Mutations in a nanobody modelled against a Candidatus Chloroploca nuclease

The target was a nuclease from Candidatus Chloroploca, possibly a single domain of the protein. Its site combined strand edges with neighbouring helices and loops. All structures and binding effects described here were predicted by computation, and none was measured in a laboratory.

Target sequence: MSDELSPPLPSLATIMTAADDLMVPSEQDAPLLPFHWPDDEPLTPATLGALLGLAPETPVEQRELEAFFGPLTRTRPWHGPADHALTERFARLHATLQATLTDPVVYRLGTIEIQVVIVGRDASGALVGLHTTVVET

Starting nanobody sequence: QVQLQESGGGLVQAGGSLRLSCAASGNILSRYINGWYRQAPGKEREFVAAILSSGSTNYADSVKGRFTISRDNAKNTVYLQMNSLKPEDTAVYYCASGFHAYWGQGTQVTVSS

Predicted complex (target, then binder):
Amino acid sequence: MSDELSPPLPSLATIMTAADDLMVPSEQDAPLLPFHWPDDEPLTPATLGALLGLAPETPVEQRELEAFFGPLTRTRPWHGPADHALTERFARLHATLQATLTDPVVYRLGTIEIQVVIVGRDASGALVGLHTTVVET
Amino acid sequence: QVQLQESGGGLVQAGGSLRLSCAASGNILSRYINGWYRQAPGKEREFVAAILSSGSTNYADSVKGRFTISRDNAKNTVYLQMNSLKPEDTAVYYCASGFHAYWGQGTQVTVSS
């Protein structure tokens, strides 16, 4: 008998590699960590909040992928080489998500310590994505 | 192939304590959200505790102040310290990384009155 865990999806490996070592800037920077949504659970704002341990009344906002990545990929006149390297990393992550996921969407849950979930369907039909935390005061 | 293995379950009297461990066979715990979930007979799986991407911890209301999730990256292990146990904590406890990316076999916790 085999009760072994399923191997990680290729999409998770691809997304994890693109997000590796990136920190999303906010009042408390956080990494982007991959996830695979449970196959037996419908993904809704309510179920997402519950799986993250958030109260049922937690505010949920939905955004386009472009709106999330816009500020992260914007260049400024005072940017130096390190800033350009970082915006290029986020631009590659954005492109990777677009290439890997169908109809990706960004959920923002909460108001000060905001749980951010980027999710879409991969080629196998699995719901996969990235989680990060953004602190806005 | 990465595997998660829960341990530390058992029978305990109400008011007692248990410490659950979730050992990973590879160095993956710091690269995923880590969580504990539980399922009692005839009930749906429910959230217990998680370490989120920021490193902060969330708990279900029913366990706040009694349970503590922690991670030891050197040992590739996530823990759930369970204090002041109640009969309603009786369930199979599962650890998970990245929600469903890696999922353990479960360990039974039984709290008798």

Residues were numbered sequentially along each chain, without an antibody numbering scheme. In the starting model, the nanobody's CDR3 paired backbone to backbone with target H36, CDR2 lay against target H131 to T133, and CDR1 touched target M16, P34 and H131. Framework Y37 and F47 covered target L51 in a helix. Each mutant was made from, and compared with, the best design so far, termed the template. All mutations were in the nanobody.

For G98->N with F99->Y, in CDR3, the predicted change in binding was a large decrease. G98 had formed a backbone hydrogen bond with target H36, while F99 lay against target F35, W37, L51 and L52. The mutant could not be placed with confidence. A side chain replacing glycine or a hydroxyl among hydrophobic residues could each have been responsible.

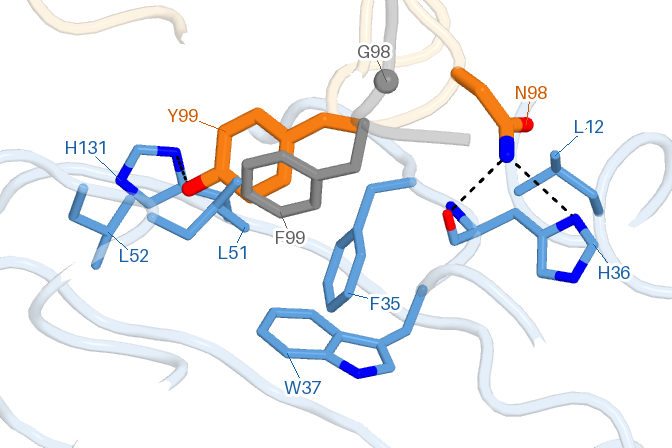
G98->N and F99->Y near target F35, H36, W37, L51 and L52, with old side chains gray, new ones orange and target residues blue. The close-ups each come from a single predicted structure, whose polar contacts are dashed; the text goes by what most predictions agree on, which may be fewer bonds.

F99->V alone was expected to weaken binding greatly. No reliable complex emerged. Valine is hydrophobic but short and branched near the backbone, and it probably could not reach far enough into the patch around target F35 and W37.

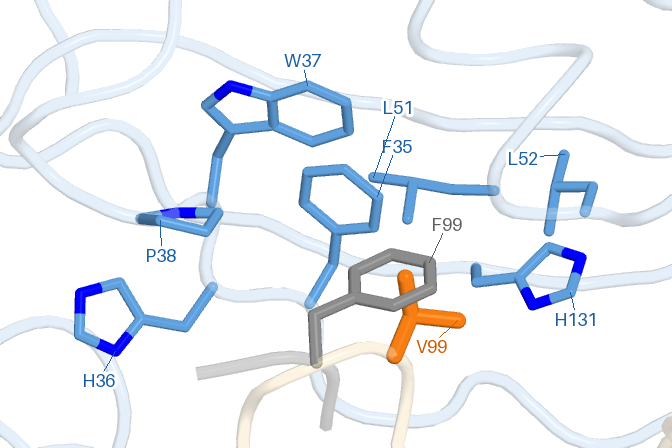
F99->V near target F35, W37, L51 and L52.

In the calculations, S54->D in CDR2 seemed to hurt binding badly. The serine had rested against target T133, whereas the mutant had no dependable placement. The added negative charge may have been repelled by nearby target E113.

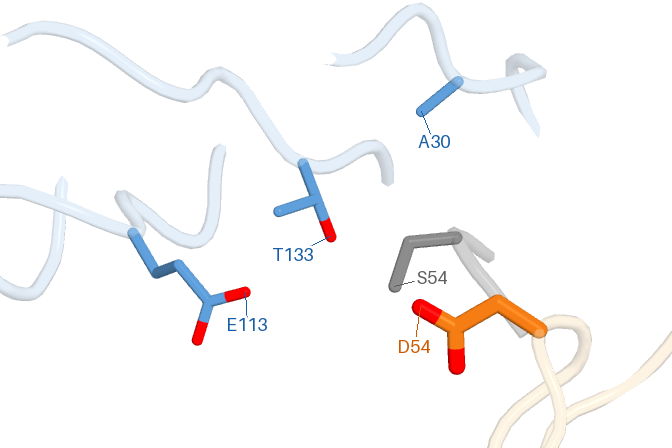
S54->D near target A30, E113 and T133.

A large decrease in binding was computed for N58->Y, also in CDR2. The asparagine had hydrogen-bonded to the backbone of target L52. The mutant's position was uncertain, but a long aromatic side chain would be unlikely to reproduce that close polar contact.

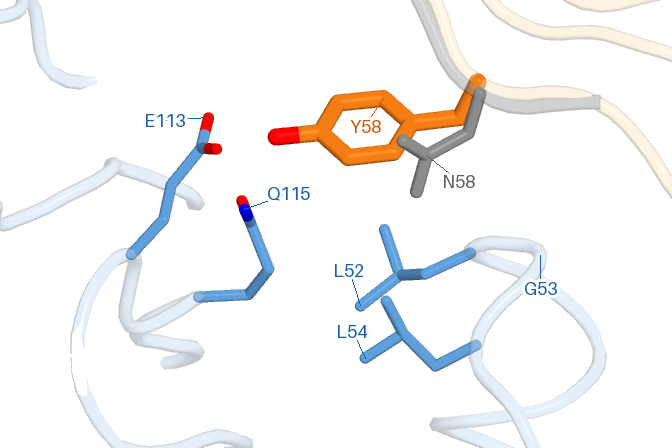
N58->Y laid onto the template's pose, near target L52, G53 and L54.

S53->T was expected to weaken binding sharply. This CDR2 serine had nestled against target L33, H131 and T132, hydrogen-bonding to both the backbone and side chain of H131. Threonine retained the hydroxyl yet gave no convincing complex, suggesting too little room for even an extra methyl group.

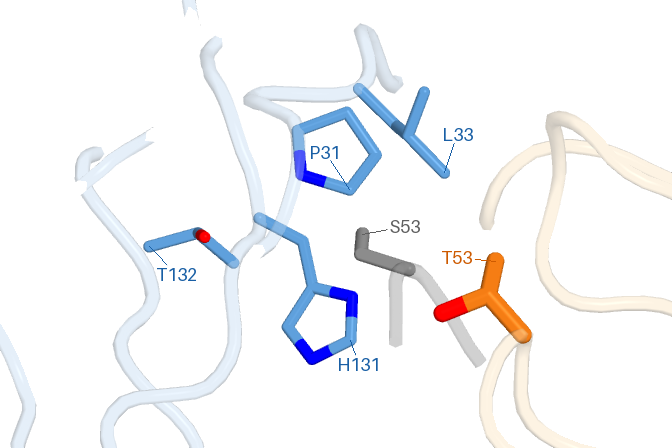
S53->T near target L33, H131 and T132.

I33->Y in CDR1 with Y102->M in CDR3 appeared very harmful to modelled binding. I33 had leaned on target H131, and Y102 had only grazed target P8. No trustworthy pose was obtained. Crowding beside H131 was plausible, although the two mutations could not be separated.

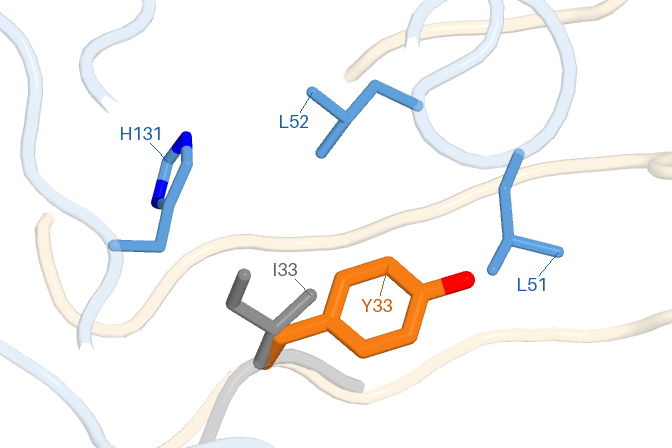
I33->Y laid onto the template's pose, near target L51, L52 and H131.

For A101->V, in CDR3, the predicted change in binding was an increase. Alanine had scarcely reached target L12 and H36, whereas valine packed against both and against target F35. Its two extra methyl groups probably filled spare hydrophobic space. This mutant became the template.

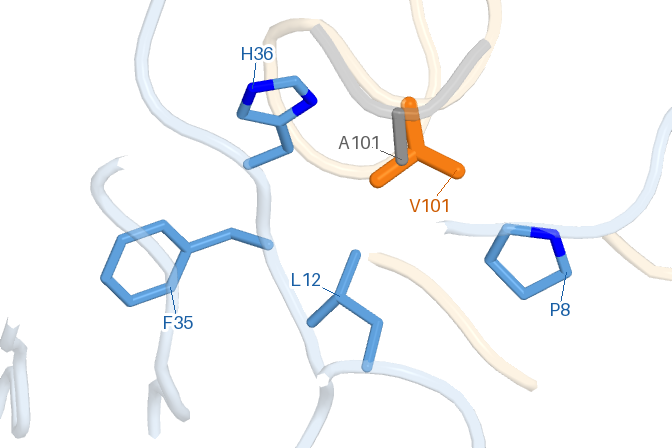
A101->V near target L12, F35 and H36.

Y32->N in CDR1 with S53->N in CDR2 was expected to weaken binding severely. Y32 had covered target M16 and P34, and S53 had retained its hydrogen bonds to target H131. The mutant lacked a reliable pose. Loss of the aromatic surface or crowding at position 53 could each account for this.

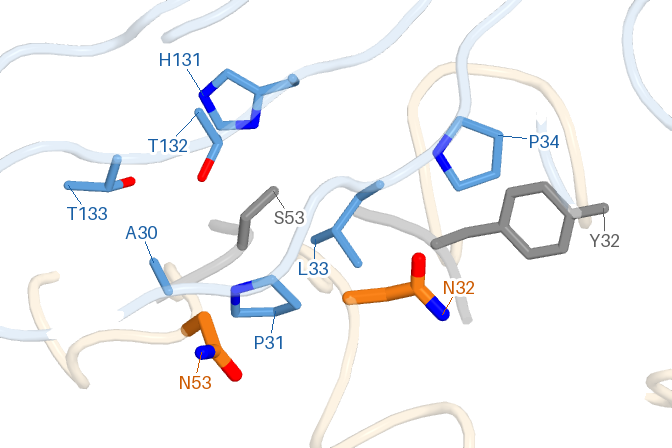
Y32->N and S53->N near target L33, P34, H131 and T132.

S54->F seemed to hurt computed binding considerably. The phenylalanine contacted target Q28 and A30 in place of T133. Meanwhile, nanobody S53 lost its packing against target H131 and T132 and its hydrogen bond to the H131 backbone. The ring apparently pushed CDR2 off the strand, which, together with the aspartate result, suggested a need for a small, uncharged residue.

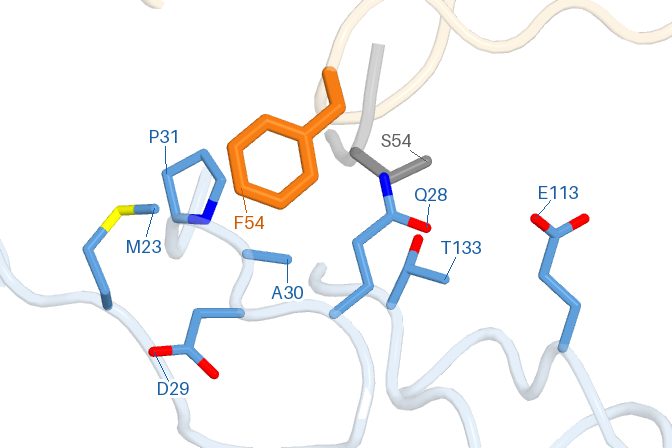
S54->F near target Q28, A30 and T133.

The prediction for R31->F in CDR1 with L52->Y in CDR2 was a large decrease in binding. Both original residues had made only glancing contacts, R31 with target M16, L33 and P34, and nanobody L52 with target L52, Q115 and H131. The mutant could not be positioned confidently, and such light contacts did not explain why.

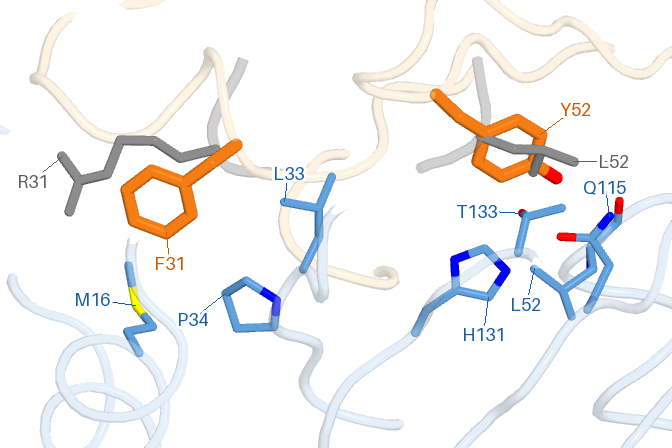
R31->F and L52->Y laid onto the template's pose, near target M16, P34, Q115 and H131.

S30->Y in CDR1 with F99->L in CDR3 was expected to improve binding. Tyrosine, like serine before it, merely brushed target L33. Leucine kept the packing against target F35 and W37 but gave up that against target L51 and L52, and nanobody N58 gained a hydrogen bond to the backbone of target G53. Leucine may have preserved reach that valine lacked while letting the interface settle differently, but neither mutation was tested alone. Both were carried into the new template.

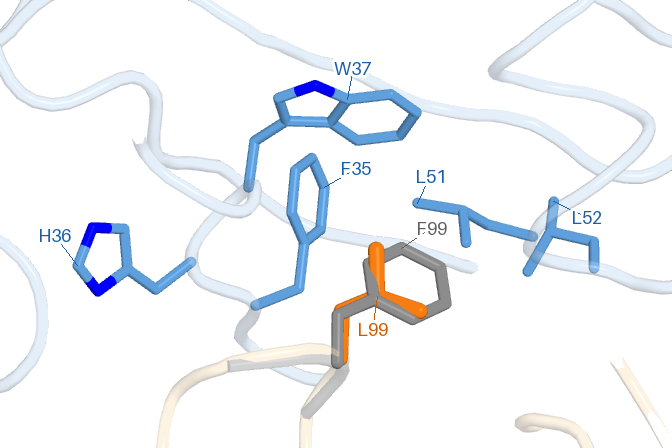
F99->L near target F35, W37, L51 and L52.

H100->L with Y102->V, both in CDR3, seemed strongly detrimental to predicted binding. H100 had formed a backbone hydrogen bond with target H36 and packed against it and target P38. In this template, Y102 lay on target P8 and hydrogen-bonded to the backbone of target S6. No credible complex resulted, perhaps because both rings and their polar groups were removed at once.

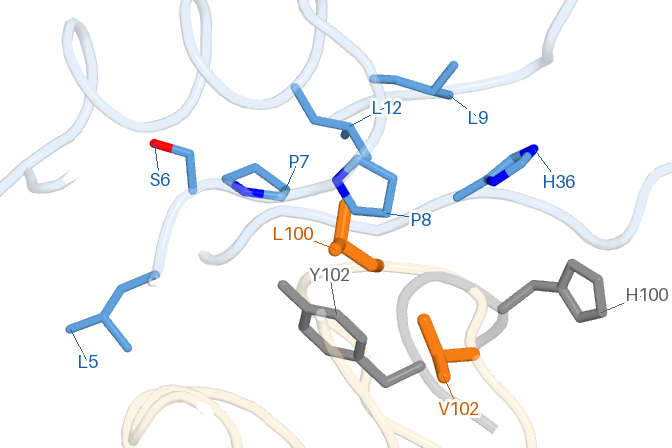
H100->L and Y102->V laid onto the template's pose, near target S6, P8 and H36.

For V101->H, the computed change in binding was a steep decrease. Histidine packed against and hydrogen-bonded to target H36, but no longer met target F35. New contacts appeared elsewhere, including a salt bridge from nanobody R31 to target D20 and a hydrogen bond from nanobody H100 to target E41. However, nanobody G98 and H100 both lost their backbone hydrogen bonds to H36, and Y32 left target M16. The larger, polar ring probably disrupted a backbone pairing worth more than the gains.

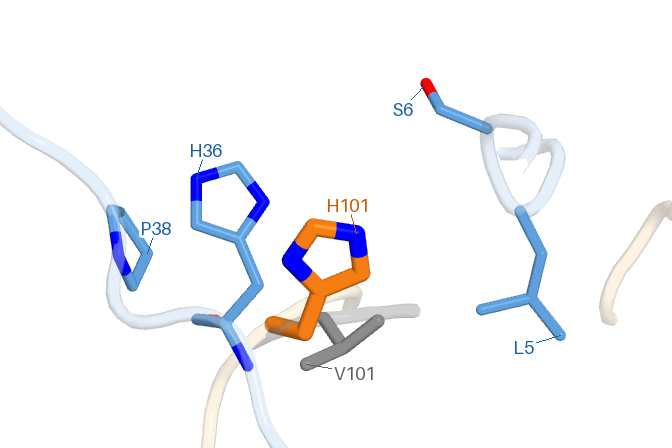
V101->H near target H36 and P38, with the template laid onto the mutant's pose.

V101->L was expected to weaken binding substantially. Leucine reached target L12 and H36 but missed F35. Nanobody H100 lost its packing against target H36, and Y102 moved from target P8 to L5, where nanobody A24 also replaced V2 as a contact. Hydrophobicity alone was evidently insufficient, and the longer side chain probably displaced its neighbours.

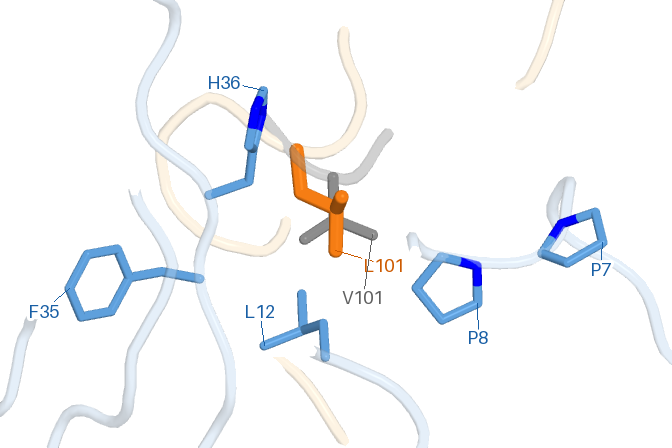
V101->L near target P8, L12, F35 and H36.

G98->R appeared to hurt modelled binding severely. The glycine had hydrogen-bonded through its backbone to target H36, and the mutant yielded no dependable arrangement. The close approach of the two backbones probably left no space for a long, charged side chain, consistent with the earlier asparagine-containing mutant.

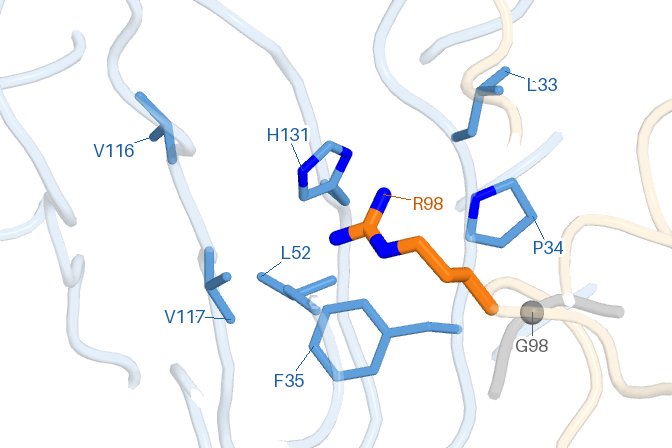
G98->R laid onto the template's pose, near target L33, P34, F35 and H131.

A large decrease in binding was predicted for I28->H in CDR1 with L52->D in CDR2. I28 had rested on target L5, and nanobody L52 on target Q115. The mutant's placement was unresolved. Both mutations replaced aliphatic packing with polar or charged groups, and either could have caused the loss.

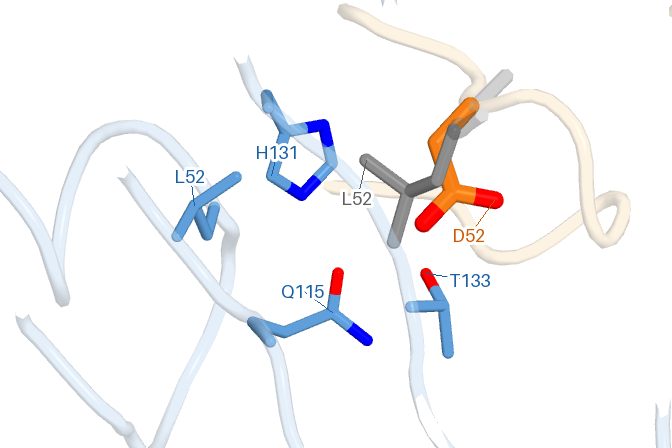
L52->D near target L52, Q115, H131 and T133.

The best design overall carried S30->Y, F99->L and A101->V. It had a confidently modelled interface and was predicted to bind far better than the starting nanobody.

Final nanobody sequence: QVQLQESGGGLVQAGGSLRLSCAASGNILYRYINGWYRQAPGKEREFVAAILSSGSTNYADSVKGRFTISRDNAKNTVYLQMNSLKPEDTAVYYCASGLHVYWGQGTQVTVSS

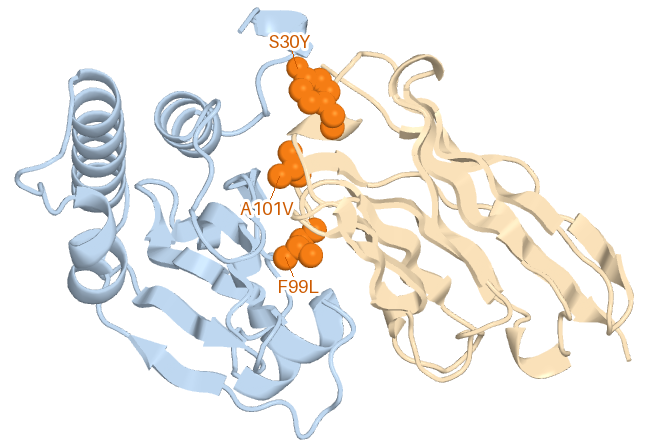
The final complex, with the target pale blue, the nanobody pale orange and side chains differing from the start shown as orange spheres.

Overall, the predictions favored a binder that preserved the backbone pairing of nanobody positions 98 and 100 with target H36, with glycine at 98. Beside this pairing, they favored fitted hydrophobic side chains: leucine or phenylalanine at 99 against target F35 and W37, and valine at 101 against target F35 and H36. In CDR2, they favored serines at 53 and 54 along target H131 to T133, and asparagine at 58 for the backbone of target L52 and G53. Nanobody I28, R31, Y32, I33, L52, H100 and Y102 also contributed contacts and were best retained, although they were mutated only in pairs, while Y30 had no demonstrated role of its own. The predictions disfavored added bulk at 53, 54, 58 and 98, negative charge at 54, valine at 99, and leucine or histidine at 101. New contacts did not compensate when the hydrogen bonds to the backbone of target H36 or H131 were lost.